User: The target is a DRBM domain-containing protein from Candolleomyces, possibly just one domain of it, and the binder is a nanobody.

Target: MSDSTRDYIQMVHNQVAGSQWEHLPNRGSNLHAVRLLVNGVEQGRATATRRNTAKKIIAYAYLRGLGWVPRDEEMES

Starting nanobody: EVQLVESGGGTVQPGGSLRLSCEVSGTTVSSNLLGWDRQAPGKQRELVATISRGGRTDYADSVKGRFAISRDKDKNTVYLEMNNLKPEDTAVYYCDVKHRHRDIIVTLSSWGQGTQVTVSS

Folding the sequences together gives this model.
């Protein structure tokens, strides 16, 4: 897929206990709204044309904020 | 480690003004894309305004021309000046770290209780 260097979604699944993804209603739009929960507490959300794009960006931003991944220029542009 | 604490909410009459504050700790206001979201009961969380690391501001159409986001590097604080308030602005307002990738904005929950703004009709 688009996991050339890192698969951030898989990293969250493997390394963040209690993580879950929730799809949010987005009426009147063809965009997908998604949030990341950890033990029921929201850690981030985004809206994108594709679900996995939103998930990947949230996962990167979350892991980056924890200091668990290095800066990824593809995710920062 | 990064925490954002919102304050300055209250109850005002339509047409009134409020200034919200967001005290930032664990990082600096100038090194982050920051913004305000709001959520009214039964409605989706809505992006209100952002301020970039370079100081560029952006606003939701529903508040453009009425709200102004700014920051104070010395106080490490982000502000939302809200003018000409309307009942539809009633919501809990949250200050959050954002991450932008192209046209997508991620809201990272730094977790705060938000600050309630009520515009009584």
């Amino acid at each position: 897929m688009s996991d050339s260097t890192r698969d951030y979604i898989q990293m969250v699944h493997n390394q963040v206990a209690g993580s879950q993804w929730e799809h949010l209603p987005n009426r009147g739009s063809n965009l997908h709204a998604v949030r990341l929960l950890v033990n029921g507490v929201e850690q981030g959300r985004a809206t994108a044309t594709r679900r996995n794009t939103a998930k990947k960006i949230i996962a990167y931003a979350y892991l980056r904020g924890l200091g668990w991944v290095p800066r990824d220029e593809e995710m920062e542009s | 480690e990064v925490q954002l604490v919102e304050s300055g909410g209250g109850t005002v009459q339509p047409g009134g003004s409020l200034r919200l504050s967001c005290e930032v700790s664990g990082t600096t206001v100038s090194s982050n894309l920051l913004g305000w979201d709001r959520q009214a009961p039964g409605k989706q969380r809505e992006l209100v305004a952002t301020i970039s690391r370079g100081g560029r501001t952006d606003y939701a159409d529903s508040v453009k021309g009425r709200f102004a986001i700014s920051r104070d590097k010395d106080k490490n604080t982000v502000y939302l000046e809200m003018n000409n308030l309307k009942p539809e602005d009633t919501a809990v307002y949250y200050c959050d770290v954002k991450h932008r990738h192209r046209d997508i904005i991620v809201t990272l929950s730094s977790w705060g209780q938000g600050t309630q703004v009520t515009v009584s009709s």

Where is the site?

Advisor: It spans a target strand and a neighbouring helix, met mainly by the nanobody's CDR3 loop. All structures and binding outcomes here are computed, with no affinity measurements behind them. Numbering is sequential along each chain, not by an antibody scheme. Residues are the nanobody's unless marked as the target's, and the parent is the best design so far.

User: Take isoleucine in place of Arg100, which grazes target Met75 and Glu76, and leucine in place of Arg102, whose backbone hydrogen-bonds to target Ser77. Mutant and parent bind about equally: true or false?

Advisor: False; the mutant is predicted to bind worse. It has no reliable placement, and neither substitution can be blamed alone.

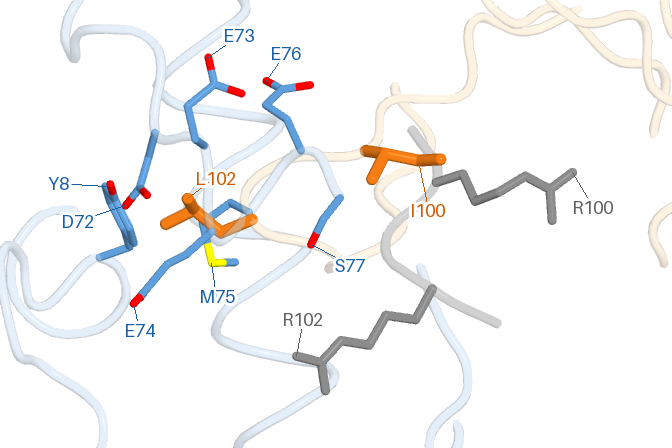
Ile100 and Leu102 are overlaid on the parent's pose near target Met75, Glu76 and Ser77, with old side chains gray, new ones orange and target residues blue. Dashes in these pictures mark polar contacts in a single prediction; some don't hold up in repeat predictions, and the text doesn't count them.

User: Leu108 rests against target Ala61. What follows from tyrosine in its place?

Advisor: Decline, by prediction. The pose is uncertain, but the ring may fit poorly against the helix.

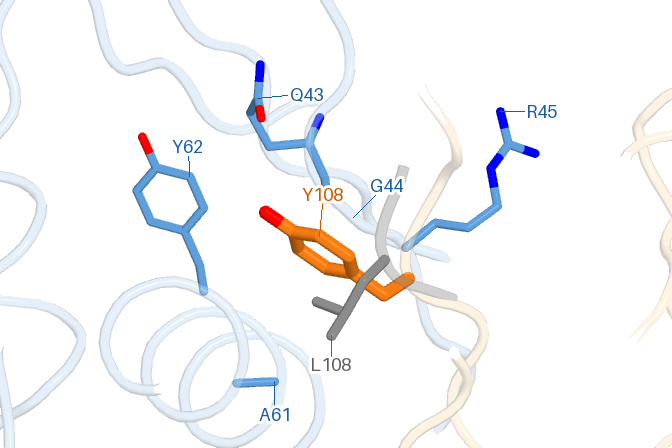
Tyr108 is overlaid on the parent's pose near target Ala61 and Tyr62.

User: What is the impact of serine in place of Thr107, which pairs backbones with target Arg45, plus valine in place of Leu108, beside target Ala61?

Advisor: Predicted binding strength decreases. No clear pose emerges; both side chains shrink, so lost packing is plausible.

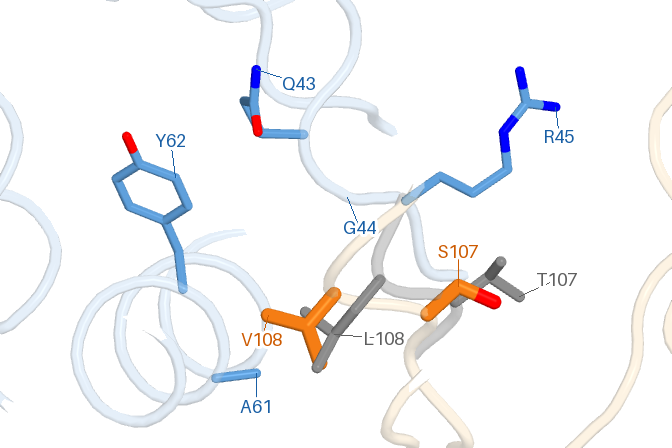
Ser107 and Val108 appear with target Arg45 and Ala61.

User: Consider tyrosine in place of Val106, which contacts target Ala46, Ile57 and Ile58, and leucine in place of Ser109, which pairs backbones with target Gln43. Is binding about equal?

Advisor: No, it is computed to be worse. Without a dependable structure, the two effects cannot be separated.

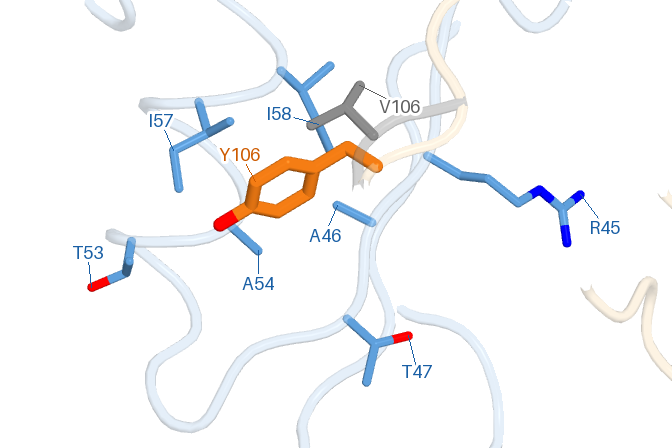
Tyr106 is overlaid on the parent's pose near target Ala46, Ile57 and Ile58.

User: His99 touches target Tyr60, Ala61 and Glu76 and hydrogen-bonds to the target's Met75 backbone. A verdict on tyrosine in its place?

Advisor: Decline is the prediction. The placement is unresolved, though the longer tyrosine may not reproduce histidine's fit.

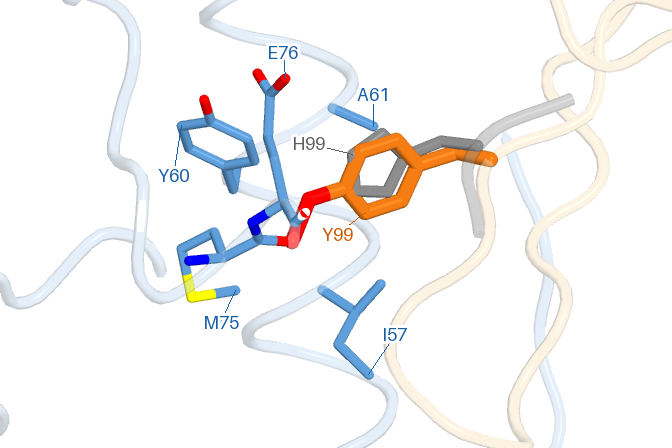
Tyr99 appears with target Tyr60, Met75 and Glu76.

User: What does tyrosine in place of Val106 do alone, at target Ala46, Ile57 and Ile58?

Advisor: Modelled binding weakens. No trustworthy pose results, and a patch that suits compact valine probably lacks room for tyrosine.

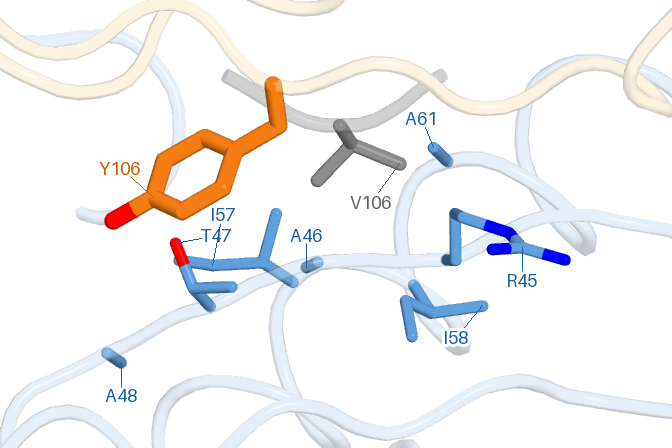
Tyr106 appears with target Ala46, Ile57 and Ile58.

User: Ile104 lies against target Ala48 and Ile57. With leucine in its place, binding matches the parent's: true or false?

Advisor: False; it is predicted to be worse. The contacts are uncertain, but since the two are isomers, branching shape probably matters.

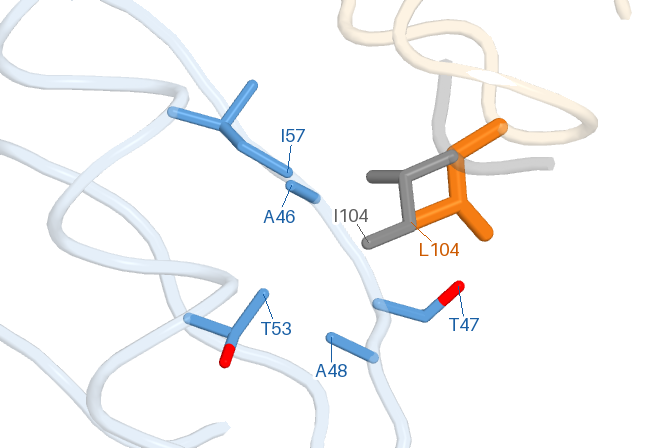
Leu104 appears with target Ala48 and Ile57.

User: Ile105 only brushes target Arg45 and Ala46. A verdict on leucine in its place?

Advisor: Improvement, as predicted binding goes, and this mutant becomes the parent. Leu105 still only skims those residues, plus target Thr47. Elsewhere, Ile104 gains contact with target Thr53, and the nanobody's Arg45 no longer sits near the target's like-charged Arg45. The benefit may be indirect, through a shifted pose with less repulsion.

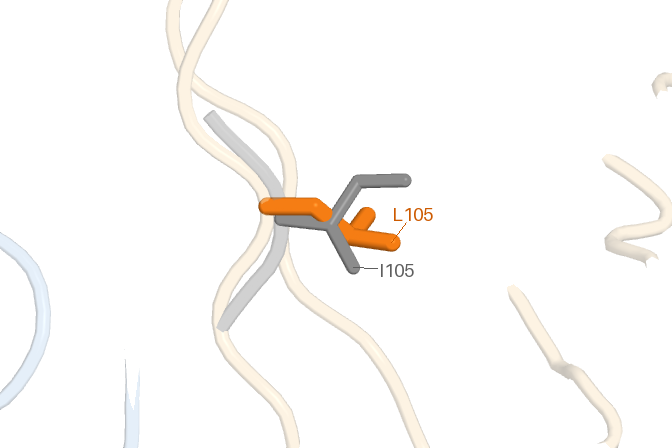
Leucine replaces Ile105, with no target residue near enough to draw.

User: His99 now touches target Tyr60 and Ala61 and still bonds to target Met75. What is the impact of phenylalanine in its place?

Advisor: Predicted binding strength decreases. The ring meets target Ile57, Tyr60, Ala61 and Glu76 but cannot form that hydrogen bond. Ser109 also loses a bond to target Glu42, and Trp111 its contact with target Val41. In this parent, those losses seem to outweigh the added packing.

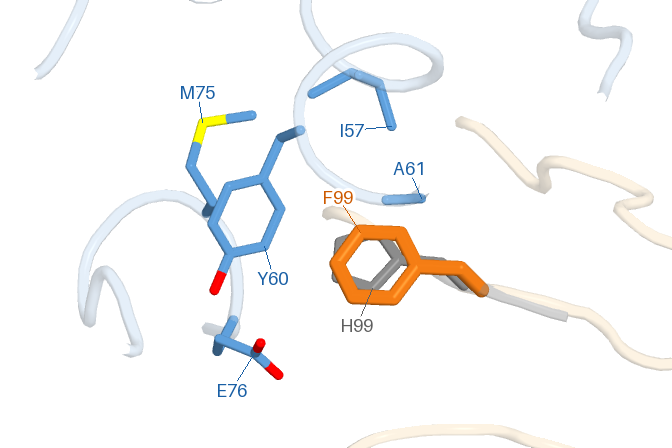
Phe99 appears with target Ile57, Tyr60, Ala61 and Glu76.

User: With glutamine in place of Leu108, at target Ala61, is binding about equal?

Advisor: No, it is predicted to be far worse. No convincing complex forms, perhaps because a polar amide suits the alanine's nonpolar surface poorly.

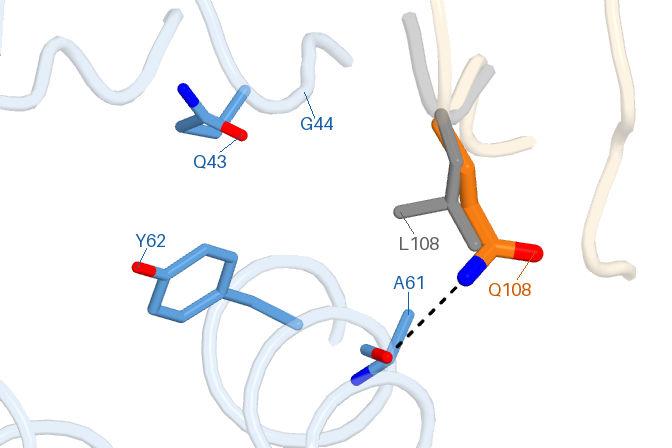
Gln108 appears with target Ala61 and Tyr62.

User: A verdict on lysine in place of Arg100, which grazes target Met75 and Ser77, with isoleucine in place of Leu108, at target Ala61?

Advisor: Decline, and a large one by prediction. Both substitutions are conservative, and no reliable contacts are available to explain it.

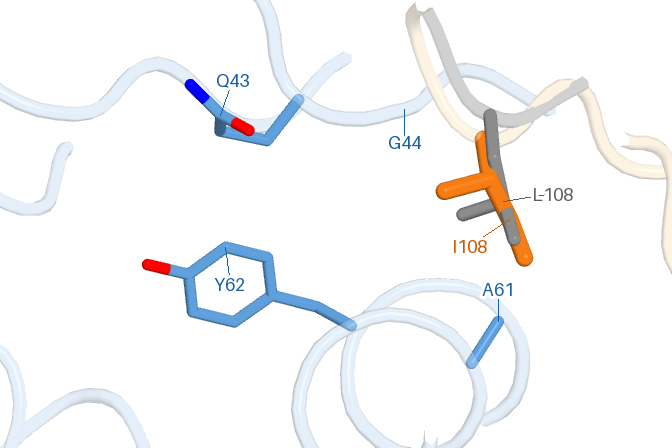
Ile108 appears with target Gln43, Ala61 and Tyr62.

User: What is the effect of isoleucine in place of His99, the neighbour of target Tyr60, Ala61 and Met75?

Advisor: Computed binding strength falls sharply. Ile99 touches target Tyr60, Ala61 and Glu76 but lacks the bond to target Met75. Val106 loses target Ala46, while Thr107 and Ser109 lose hydrogen bonds to target Arg45 and Glu42. This suggests the loop loosens along the strand.

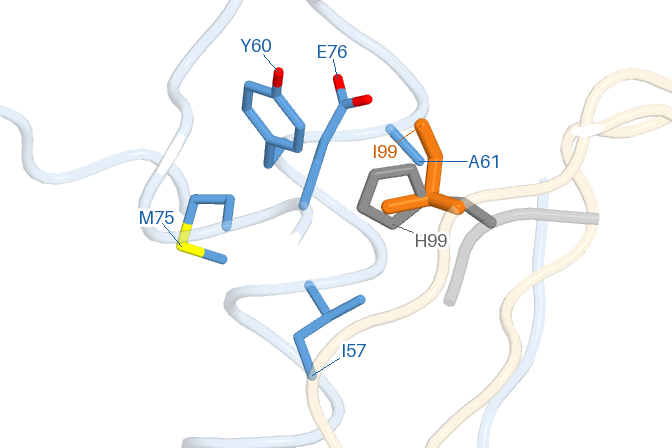
Ile99 appears with target Tyr60, Ala61 and Glu76.

User: Arg100 has only glancing contact with target Met75 and Ser77. Asparagine in its place leaves binding about equal: true or false?

Advisor: False; predicted binding is far worse. The pose is undetermined, and such faint contacts do not explain the drop. Arginine's charge might help near the target's acidic tail.

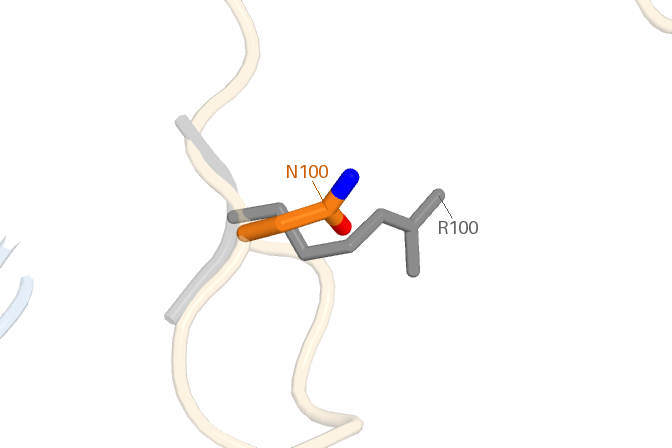
Asparagine replaces Arg100, with no target residue near enough to draw.

User: A verdict on histidine in place of Leu108, at target Ala61, plus glycine in place of Ser109, which hydrogen-bonds to target Glu42 and Gln43?

Advisor: Decline, predicted to be steep. The mutant finds no settled position; histidine's polarity, glycine's flexibility or both could be responsible.

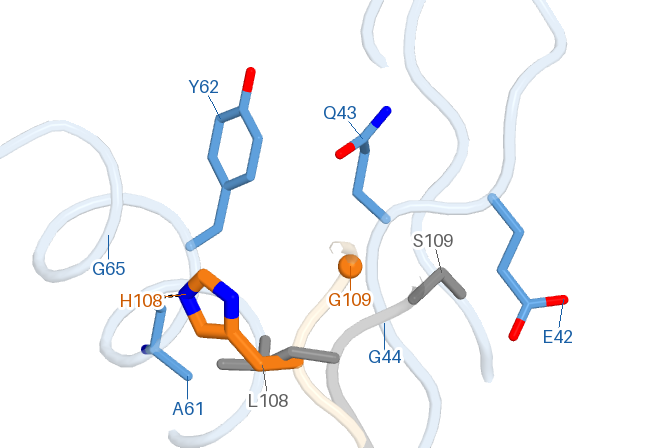
His108 and Gly109 appear with target Glu42, Gln43 and Ala61.

User: What is the impact of tyrosine in place of Ser109, at target Glu42 and Gln43?

Advisor: Expected binding strength drops greatly. Tyr109 keeps both hydrogen bonds and lies against target Glu42, Gln43 and Gly44, while Val106 loses target Ala46. The ring may shift the loop, but the contacts hardly explain so large a loss.

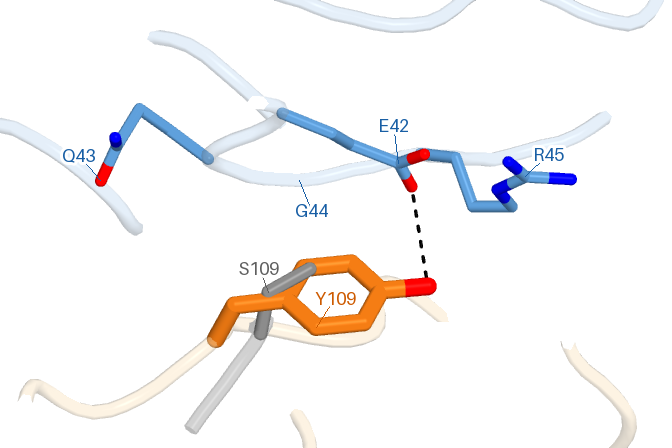
Tyr109 appears with target Glu42, Gln43 and Gly44.

User: Take leucine in place of Ile104, which contacts target Ala48, Thr53 and Ile57, and tyrosine in place of Leu108, at target Ala61. Is binding about equal?

Advisor: No, it is modelled as far worse, with no credible pose. Each substitution is unfavorable alone in the starting design, so both probably contribute.

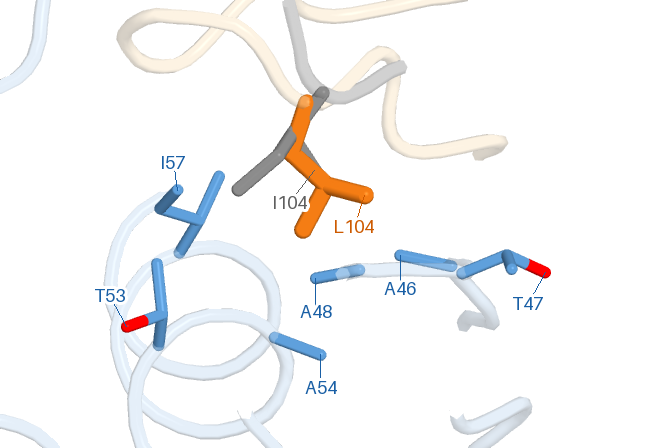
Leu104 is overlaid on the parent's pose near target Ala48, Thr53 and Ile57.

User: Asn32, in CDR1, makes no consistent target contact. A verdict on phenylalanine in its place?

Advisor: Improvement is predicted, making this the new parent. Phe32 settles against target Ala61, Arg64 and Gly65, although Ile104 loses target Thr53 and Trp111 loses target Val41. Small alanine and glycine likely let the ring approach the helix closely, widening the interface.

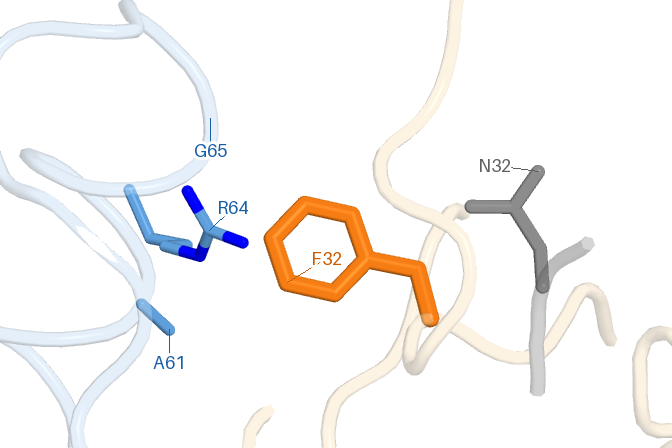
Phe32 appears with target Ala61, Arg64 and Gly65.

User: Here His99 contacts target Tyr60, Ala61, Met75 and Glu76, and Ser109 bonds to the target backbone at Glu42 and Gln43. What is the impact of phenylalanine in place of His99 with arginine in place of Ser109?

Advisor: Predicted binding strength increases, and both are kept. Phe99 meets target Ile57, Tyr60, Ala61 and Glu76, while Arg109 merely grazes target Gln43. The hydrogen bonds at both positions go, as does Arg102's to target Ser77, so the contacts leave the gain unexplained. Since Phe99 alone fares worse in an earlier parent, the difference may lie with Arg109, Phe32 or both.

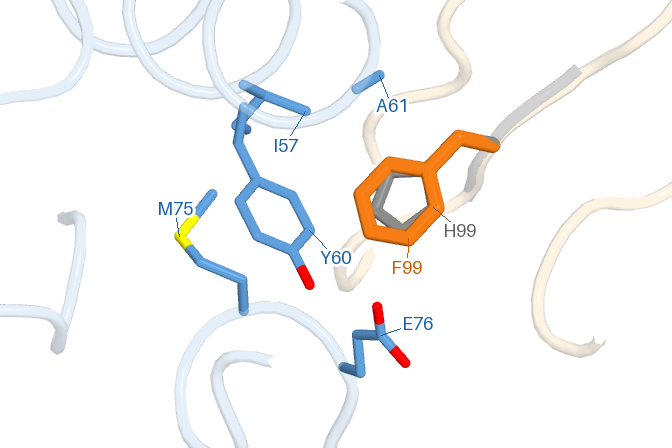
Phe99 appears with target Ile57, Tyr60, Ala61 and Glu76.

User: Which design is best overall?

Advisor: That last mutant, carrying Phe32, Phe99, Leu105 and Arg109. It is predicted to bind far better than the starting nanobody, and its interface is modelled with confidence.

Final nanobody: EVQLVESGGGTVQPGGSLRLSCEVSGTTVSSFLLGWDRQAPGKQRELVATISRGGRTDYADSVKGRFAISRDKDKNTVYLEMNNLKPEDTAVYYCDVKFRHRDILVTLRSWGQGTQVTVSS

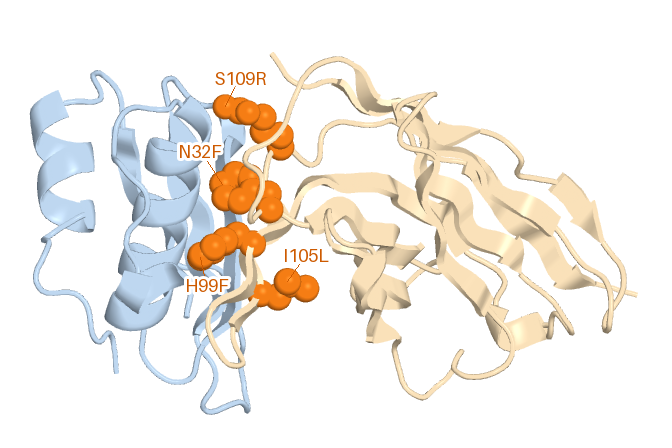
The final complex shows the target in pale blue, the binder in pale orange and the substituted side chains as orange spheres.

User: What does this target want from a binder?

Advisor: The predictions favor closely fitted nonpolar side chains along the target helix: Ile104 and Val106 around target Ile57, and Leu108 on target Ala61. Thr107 holds the strand through backbone pairing with target Arg45. An aromatic ring at binder position 32 extends coverage to target Arg64 and Gly65, and leucine is preferred at 105 despite little contact. Position 99 suits histidine, or phenylalanine when accompanied by Phe32 and Arg109.

They also favor keeping Arg100 and avoiding tyrosine at 99, 106, 108 or 109, glutamine at 108, isoleucine at 99 and leucine at 104. Hydrophobicity alone appears insufficient, because the shape must fit too.